Designing an antibody Fv against human ARAP1

This site on human ARAP1 is mostly polar: acidic and basic side chains mingle across helices and a loop, with few hydrophobic residues among them. Burying such groups strips away their water, a cost that a binder has to repay with well-placed partners.

Target sequence: ASMGDTLSEQQLGDSDIPVIVYRCVDYITQCGLTSEGIYRKCGQTSKTQRLLESLRQDARSVHLKEGEQHVDDVSSALKRFLRDLPDGLFTRAQRLTWLEASEIEDEEEKVSRYRELLVRLPPVNRATVKALISHLYCVQCFSDTNQMNVHNLAIVFGPTLFQTDGQDYKAGRVVEDLINHYVVVF

Starting Fv: VH: QVQLQESGPGLVKPSQTLSLTCSFSGFSLSTYGVGVGWIRQPSGKGLEWLAHIYWDDDKYYNPSLKSRLTISKDTSKNQVSLKITSVTAADTAVYFCAHRGWYTGYFDYWGQGTLVTVSS VL: DIQMTQSTSSLSASVGDRVTITCRASQSIYDSLSWYQQKPGKAVKLLIYYASESFSGVPSRFSGSGSGTDYTLTISSLQQEDFATYFCHQDYRLPYTFGQGTKLEIK

Here is the predicted structure of the unmutated complex.
């Protein structure tokens, strides 16, 4: 059945991760990690929209097929879902606090602050951040092939997750920090 | 009550074009996510996926046969057609059409099949 | 192309027997595996999808299991109407492919 647009309205899988996020991440992990420009390249607008509509209607029933769903369409659907969240992944209430944390000069203090902020997120948001950052860590491990290092991913996901127009370098810095410090933050 | 039925010529001479029609009821190709595919089975052999088409006219073909296959739909008539050009004896088979969902992928309802023999 | 191999082409069994039919994919297909039943002159019937999910109306004696490359269809207590040919099918990657079939015959 169709669910609403918010993160809390999504069907949840194991570990409280929305199924729509899990489906996209899983597919790209299976067949997109060596794809040049993954997440940077845009999918076809109409195919991305159709896929997103299907996932919002009933994510559990969607099983992505290599050859029918292009990895760039799947990556674009995931980005579109995250960008269009009404309250954002990091929530509107905590958005500024997350951005200010990126300015902390001492790395150990900054990591400690990120851990604290993660605890303050609603459970579904926290689980989704962990799953997404874990996935992006995996993506950058293949950067020699896919050309998407931590910095490139941060440029894409900073504006996407903090719902900005791409002018706020702090959003990219949060994403870059979370990927670089994945093991100790999560 | 989903039903599909294949129709075809029965006998086709080598080098000619084989034309098949799938007529169905209980679903519509105007419905989001609906698709119809073609599968064939030579006598005593396994099943071979040929092609499928979705409600939005997106089409997929078996690469080994793609140059000879054309799939099309007529949404208002509840029909899907398949043409196979330049047929040979290797194209002798029972031809099935079947329903599939764009986001699910399995073939849940099949027709009973129609035999096509390629012979001089 | 992903090759689907059913190592046994024919099985003989009696009513009441527990029967297993195996299917191996040449690479991981991530549970995108369906089982179909075919009887002469009749429409092919979907039994199991996503490796282990029963399609509507399928008797509970049919079950699917497996993951990765190795999948199994089990009939827990064979009935007279279950004598048929069974095909596995992967719908993970184009071109979608079928196993060559396992014919289940009366002993």

Numbering is sequential along each chain, without an antibody numbering scheme, and binder residues are marked VH or VL. All structures and outcomes here are computed rather than measured, so real binding may differ.

1. The starting design is the first incumbent, the design to beat. The mutations are VH His52 to Asn, VH Asp58 to Trp, VH Trp102 to Ser, VL Tyr30 to Thr and VL Tyr50 to Thr. The old residues have no assignable contacts, because the starting Fv cannot be placed reliably on the target. Predicted stability stays equally poor, the placement remains uncertain, and the mutations are dropped.

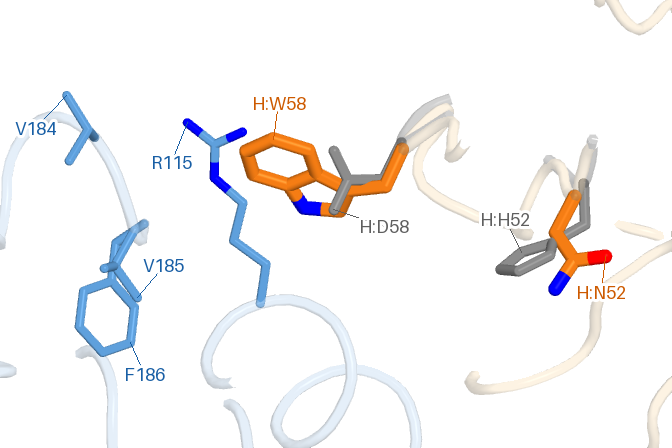
VH Asp58 to Trp and His52 to Asn with target Arg115, Val184, Val185 and Phe186, showing old side chains in gray, new ones in orange and target residues in blue. The close-ups each come from a single predicted structure, whose polar contacts are dashed; only those that persist from model to model count as bonds in the text.

2. This mutant changes VL Tyr30 to Arg, VL Asp31 to Ser, VL Glu53 to Ser, VL Ser54 to Leu and VL Phe55 to Glu, again with no known contacts beforehand. The set is predicted to stabilize the complex, and the mutant becomes the incumbent. In a now defined interface, VL Arg30 forms a salt bridge with target Asp26 and rests against target Gln30. The other four make no consistent contact, so the arginine is the likeliest contributor, though this mutant does not isolate it.

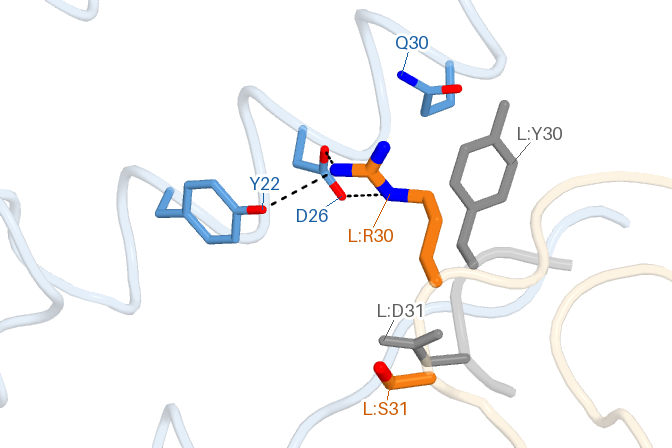
VL Tyr30 to Arg and Asp31 to Ser, with target Tyr22, Asp26 and Gln30.

3. VL Arg30 to Ser replaces the partner of target Asp26 and Gln30. The mutation is predicted to destabilize the complex and is discarded. The Fv loses its defined placement, probably because a short, neutral serine cannot supply the salt bridge.

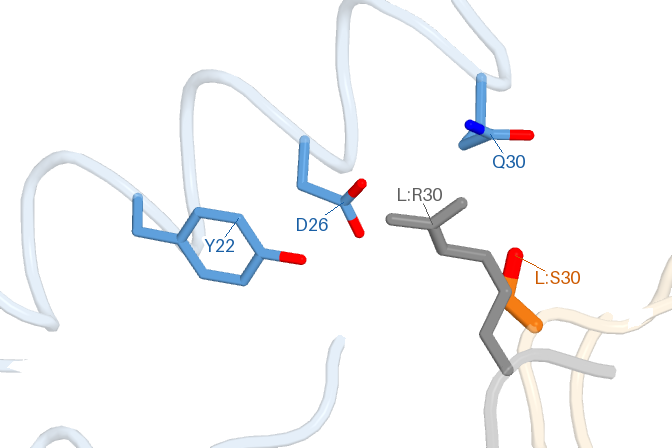
VL Arg30 to Ser, with target Tyr22, Asp26 and Gln30.

4. VL Asp91 to Tyr alters a residue that holds target Lys65 through a salt bridge, a backbone hydrogen bond and packing. Destabilization is predicted, and the incumbent stays. No reliable contacts can be read, but tyrosine presumably leaves the lysine without its countercharge and may crowd it.

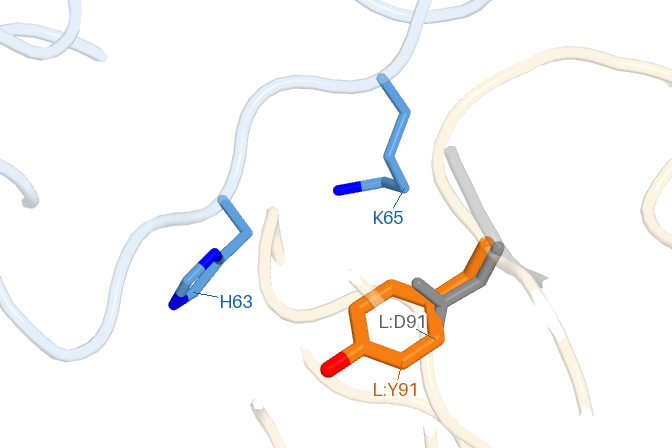
VL Asp91 to Tyr, with target His63 and Lys65.

5. VH Tyr106 to Trp comes with VL Arg30 to Tyr and VL Asp91 to Ser. The first position has no lasting target contact, while the others pair with target Asp26 and Lys65. Together they are predicted to destabilize the complex, and none is kept. The binding mode becomes uncertain, plausibly because both salt bridges are removed.

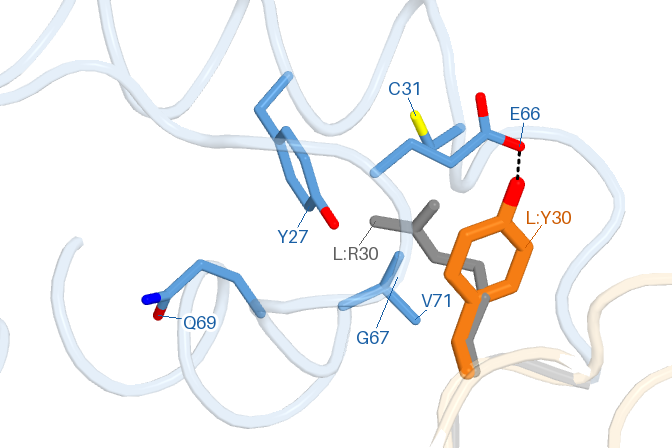
VL Arg30 to Tyr, with target Tyr27, Cys31, Glu66 and Gln69.

6. VH Tyr103 to Arg changes a CDR-H3 residue that lies against target Leu51, Ser54, Val62, Leu64 and Gln69 and shares a backbone hydrogen bond with target His63. The mutation is predicted to stabilize the complex and is carried forward. Arginine hydrogen-bonds to target Ser54, Gln57 and Ser61 and still touches target Val62. VH Trp102 gains contact with target Ser54, while VL Tyr50 loses a hydrogen bond to the backbone of target Ser61. The new polar bonds seem to outweigh what is lost.

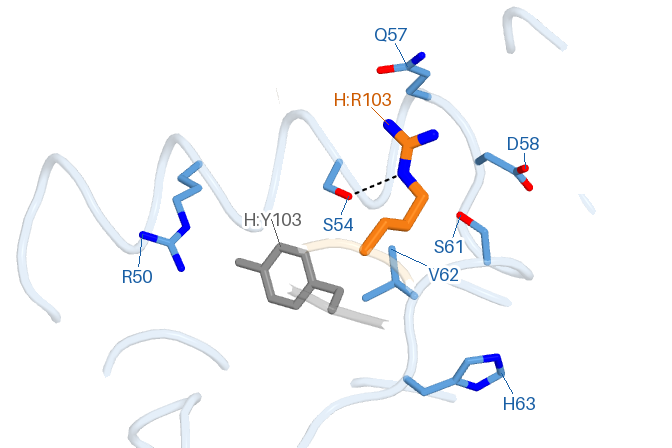
VH Tyr103 to Arg, with target Ser54, Gln57, Ser61 and Val62.

7. VH Arg103 to Ile exchanges the partner of target Ser54, Gln57 and Ser61 for a hydrophobic residue. It is predicted to destabilize the complex greatly, so the incumbent stands. The Fv has no dependable placement. Isoleucine cannot make side-chain hydrogen bonds, and its branching next to the backbone may prevent it from packing as tyrosine does.

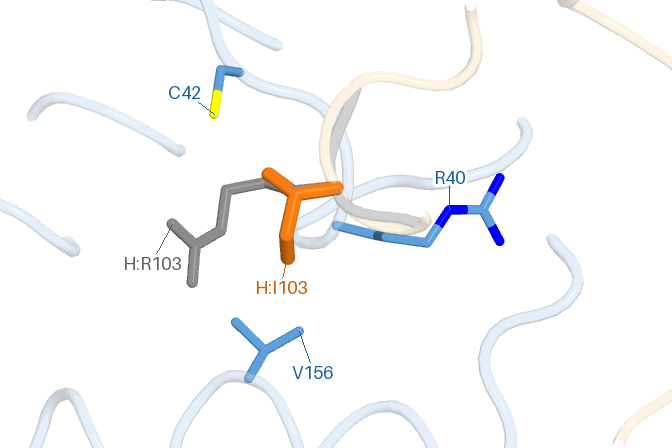
VH Arg103 to Ile, with target Arg40, Cys42 and Val156.

8. This mutant combines VH Trp102 to Tyr, VH Arg103 to Leu, VL Ser32 to Tyr and VL His89 to Gln. Beforehand, VH Trp102 touches target Leu51 and Ser54, VH Arg103 makes its hydrogen bonds, VL Ser32 grazes target Lys65, and VL His89 has no regular target partner. The combination is predicted to stabilize the complex and becomes the incumbent. VH Leu103 nestles against target Leu51, Val62 and Gln69 and restores the backbone bond to target His63, which VL Tyr32 also contacts. VH Tyr102 only brushes the target, and VL Gln89 makes no lasting contact. Leucine, branching farther out, may fit where isoleucine does not, but no single mutation can take the credit.

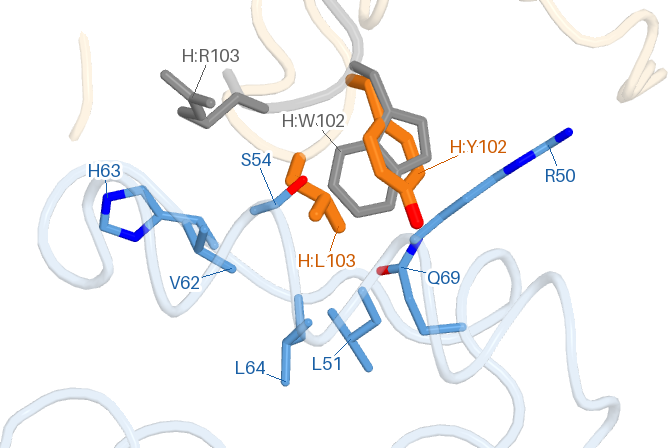
VH Arg103 to Leu and Trp102 to Tyr, with target Leu51, Ser54, Val62, His63 and Gln69.

9. VL Arg30 to His is paired with VL Leu94 to Thr. The arginine bridges to target Asp26, while the leucine lies against target Gly67 and Glu68 and bonds backbone to backbone with target Glu66. Strong destabilization is predicted, and both are rejected. The interface becomes indistinct. A mostly neutral histidine probably forfeits the salt bridge, and threonine may also disturb the loop contact.

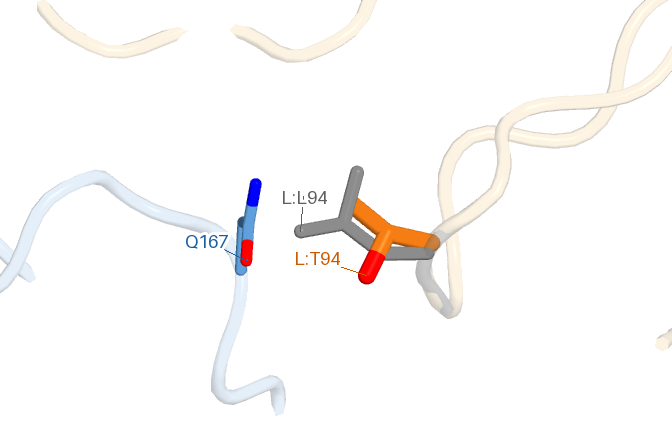
VL Leu94 to Thr, with target Gln167.

10. VL Arg30 to Lys offers target Asp26 and Gln30 a different positive group. This is predicted to destabilize the complex severely, and arginine is retained. With the Fv no longer reliably placed, charge alone appears insufficient. Arginine's longer reach and flat guanidinium, which can engage both carboxylate oxygens, may be what matters.

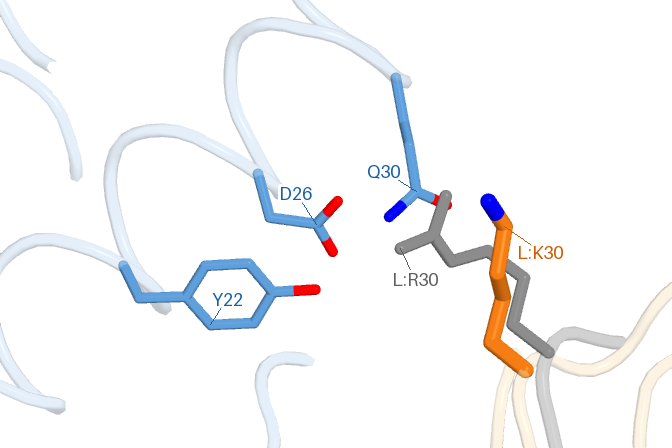
VL Arg30 to Lys, with target Tyr22, Asp26 and Gln30.

11. VH Val34 to Met and VL Ser34 to Asn change residues with no persistent target contact. The pair is predicted to stabilize the complex and joins the incumbent. Neither new residue engages the target, and VH Arg100 now sits near the like charge of target Lys65. The contacts do not explain the gain.

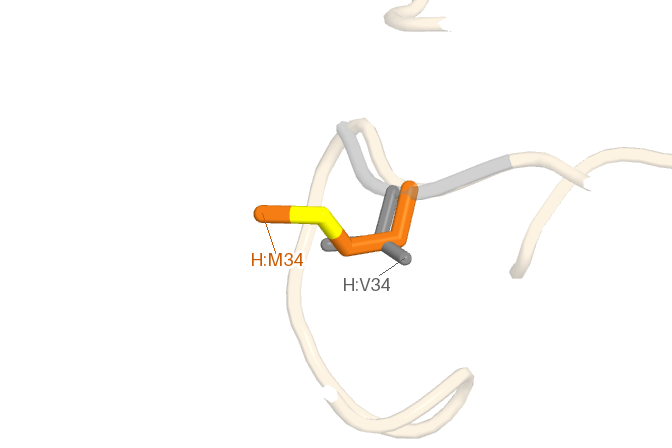
VH Val34 to Met, with no target residue close enough to draw.

12. VH Tyr102 to Phe accompanies VL Tyr32 to Ser. The VH tyrosine skims target Arg50, Leu51, Ser54 and Gln69, while the VL tyrosine touches and hydrogen-bonds to target His63. Predicted stability is about unchanged, and the incumbent remains. VH Phe102 meets target Arg50, VH Asp58 forms a salt bridge with that arginine, and VH Tyr32 reaches target Glu53. Meanwhile VL Ser32 loses target His63, VH Leu103 loses target Leu51, and VL Tyr96 stops packing against target Glu68. Gains and losses seem to cancel.

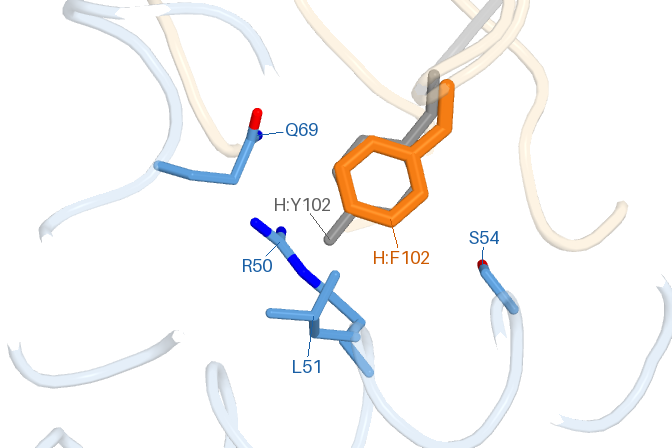
VH Tyr102 to Phe, with target Arg50, Leu51, Ser54 and Gln69.

13. VH Tyr102 to Phe now comes with VL Tyr32 to Trp and VL Arg93 to Lys. The tyrosines start with the same contacts, and VL Arg93 forms a salt bridge with target Glu66. The set is predicted to destabilize the complex greatly and is dropped. VL Lys93 still touches target Glu66 without the bridge, and VL Trp32 touches target His63 without the hydrogen bond. VH Phe102 makes only glancing contact. The VH Tyr32 and Asp58 gains and the VH Leu103 loss recur, VH Tyr54 stops packing against target Glu68, and VH Arg100 parts from target Lys65. Since the previous mutant tolerates changes at the other two positions, the lost salt bridge is the leading suspect, though tryptophan's bulk may contribute.

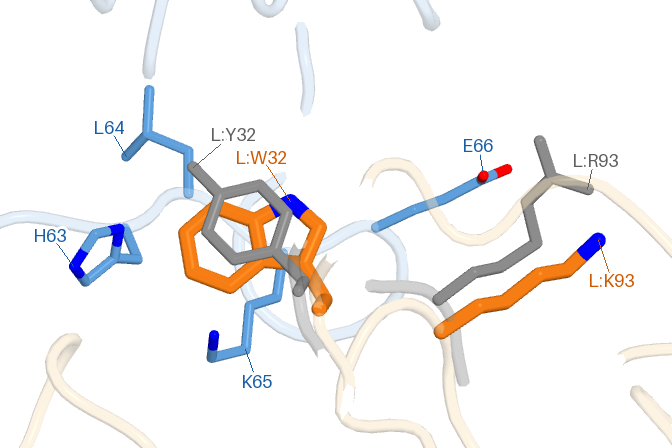
VL Tyr32 to Trp and Arg93 to Lys, with target His63, Leu64, Lys65 and Glu66.

14. VH His52 to Arg and VL Arg30 to Leu replace a hydrogen-bond partner of target Glu68 and the salt-bridge partner of target Asp26. A large destabilization is predicted, and the incumbent is kept. No trustworthy arrangement emerges. Losing VL Arg30 could suffice to explain this, so the effect of VH Arg52 remains unknown.

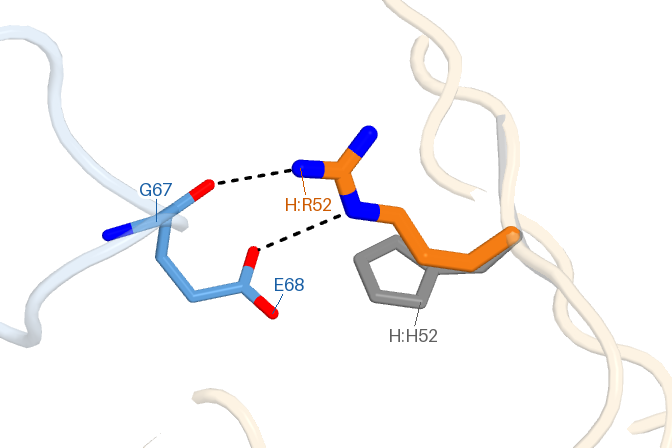
VH His52 to Arg, with target Gly67 and Glu68.

The best design is mutant 11, which also carries the changes of mutants 2 and 8. Its complex is predicted to be far more stable than the starting one, with moderate confidence in the modelled interface.

Final Fv: VH: QVQLQESGPGLVKPSQTLSLTCSFSGFSLSTYGMGVGWIRQPSGKGLEWLAHIYWDDDKYYNPSLKSRLTISKDTSKNQVSLKITSVTAADTAVYFCAHRGYLTGYFDYWGQGTLVTVSS VL: DIQMTQSTSSLSASVGDRVTITCRASQSIRSYLNWYQQKPGKAVKLLIYYASSLESGVPSRFSGSGSGTDYTLTISSLQQEDFATYFCQQDYRLPYTFGQGTKLEIK

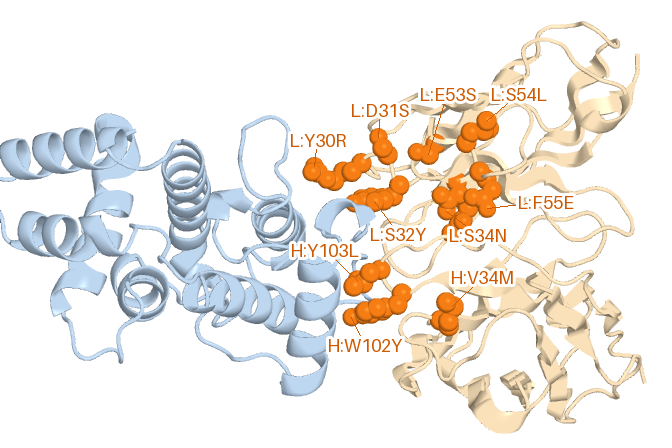
The final complex, with the target pale blue, the binder pale orange and side chains that differ from the start as orange spheres.

The predictions favor a binder that answers this target's charges with precisely shaped partners. The clearest cases are VL Arg30 for target Asp26 and VL Asp91 for target Lys65, with less direct support for VL Arg93 opposite target Glu66. In the final model, VH Asp56 and Asp58 also pair with target Arg50 and Lys47, respectively, while VH His52, VH Tyr54, VH Arg100 and VL Tyr96 surround target Glu68. The backbones of VL Tyr92, VL Leu94 and VH Leu103 hydrogen-bond to that of the target loop.

At VH position 103, the predictions favor either arginine reaching polar neighbors or, alongside its companion mutations, leucine against target Leu51 and Val62. They disfavor isoleucine there, tyrosine at VL position 91, and every tested replacement of VL Arg30, even lysine.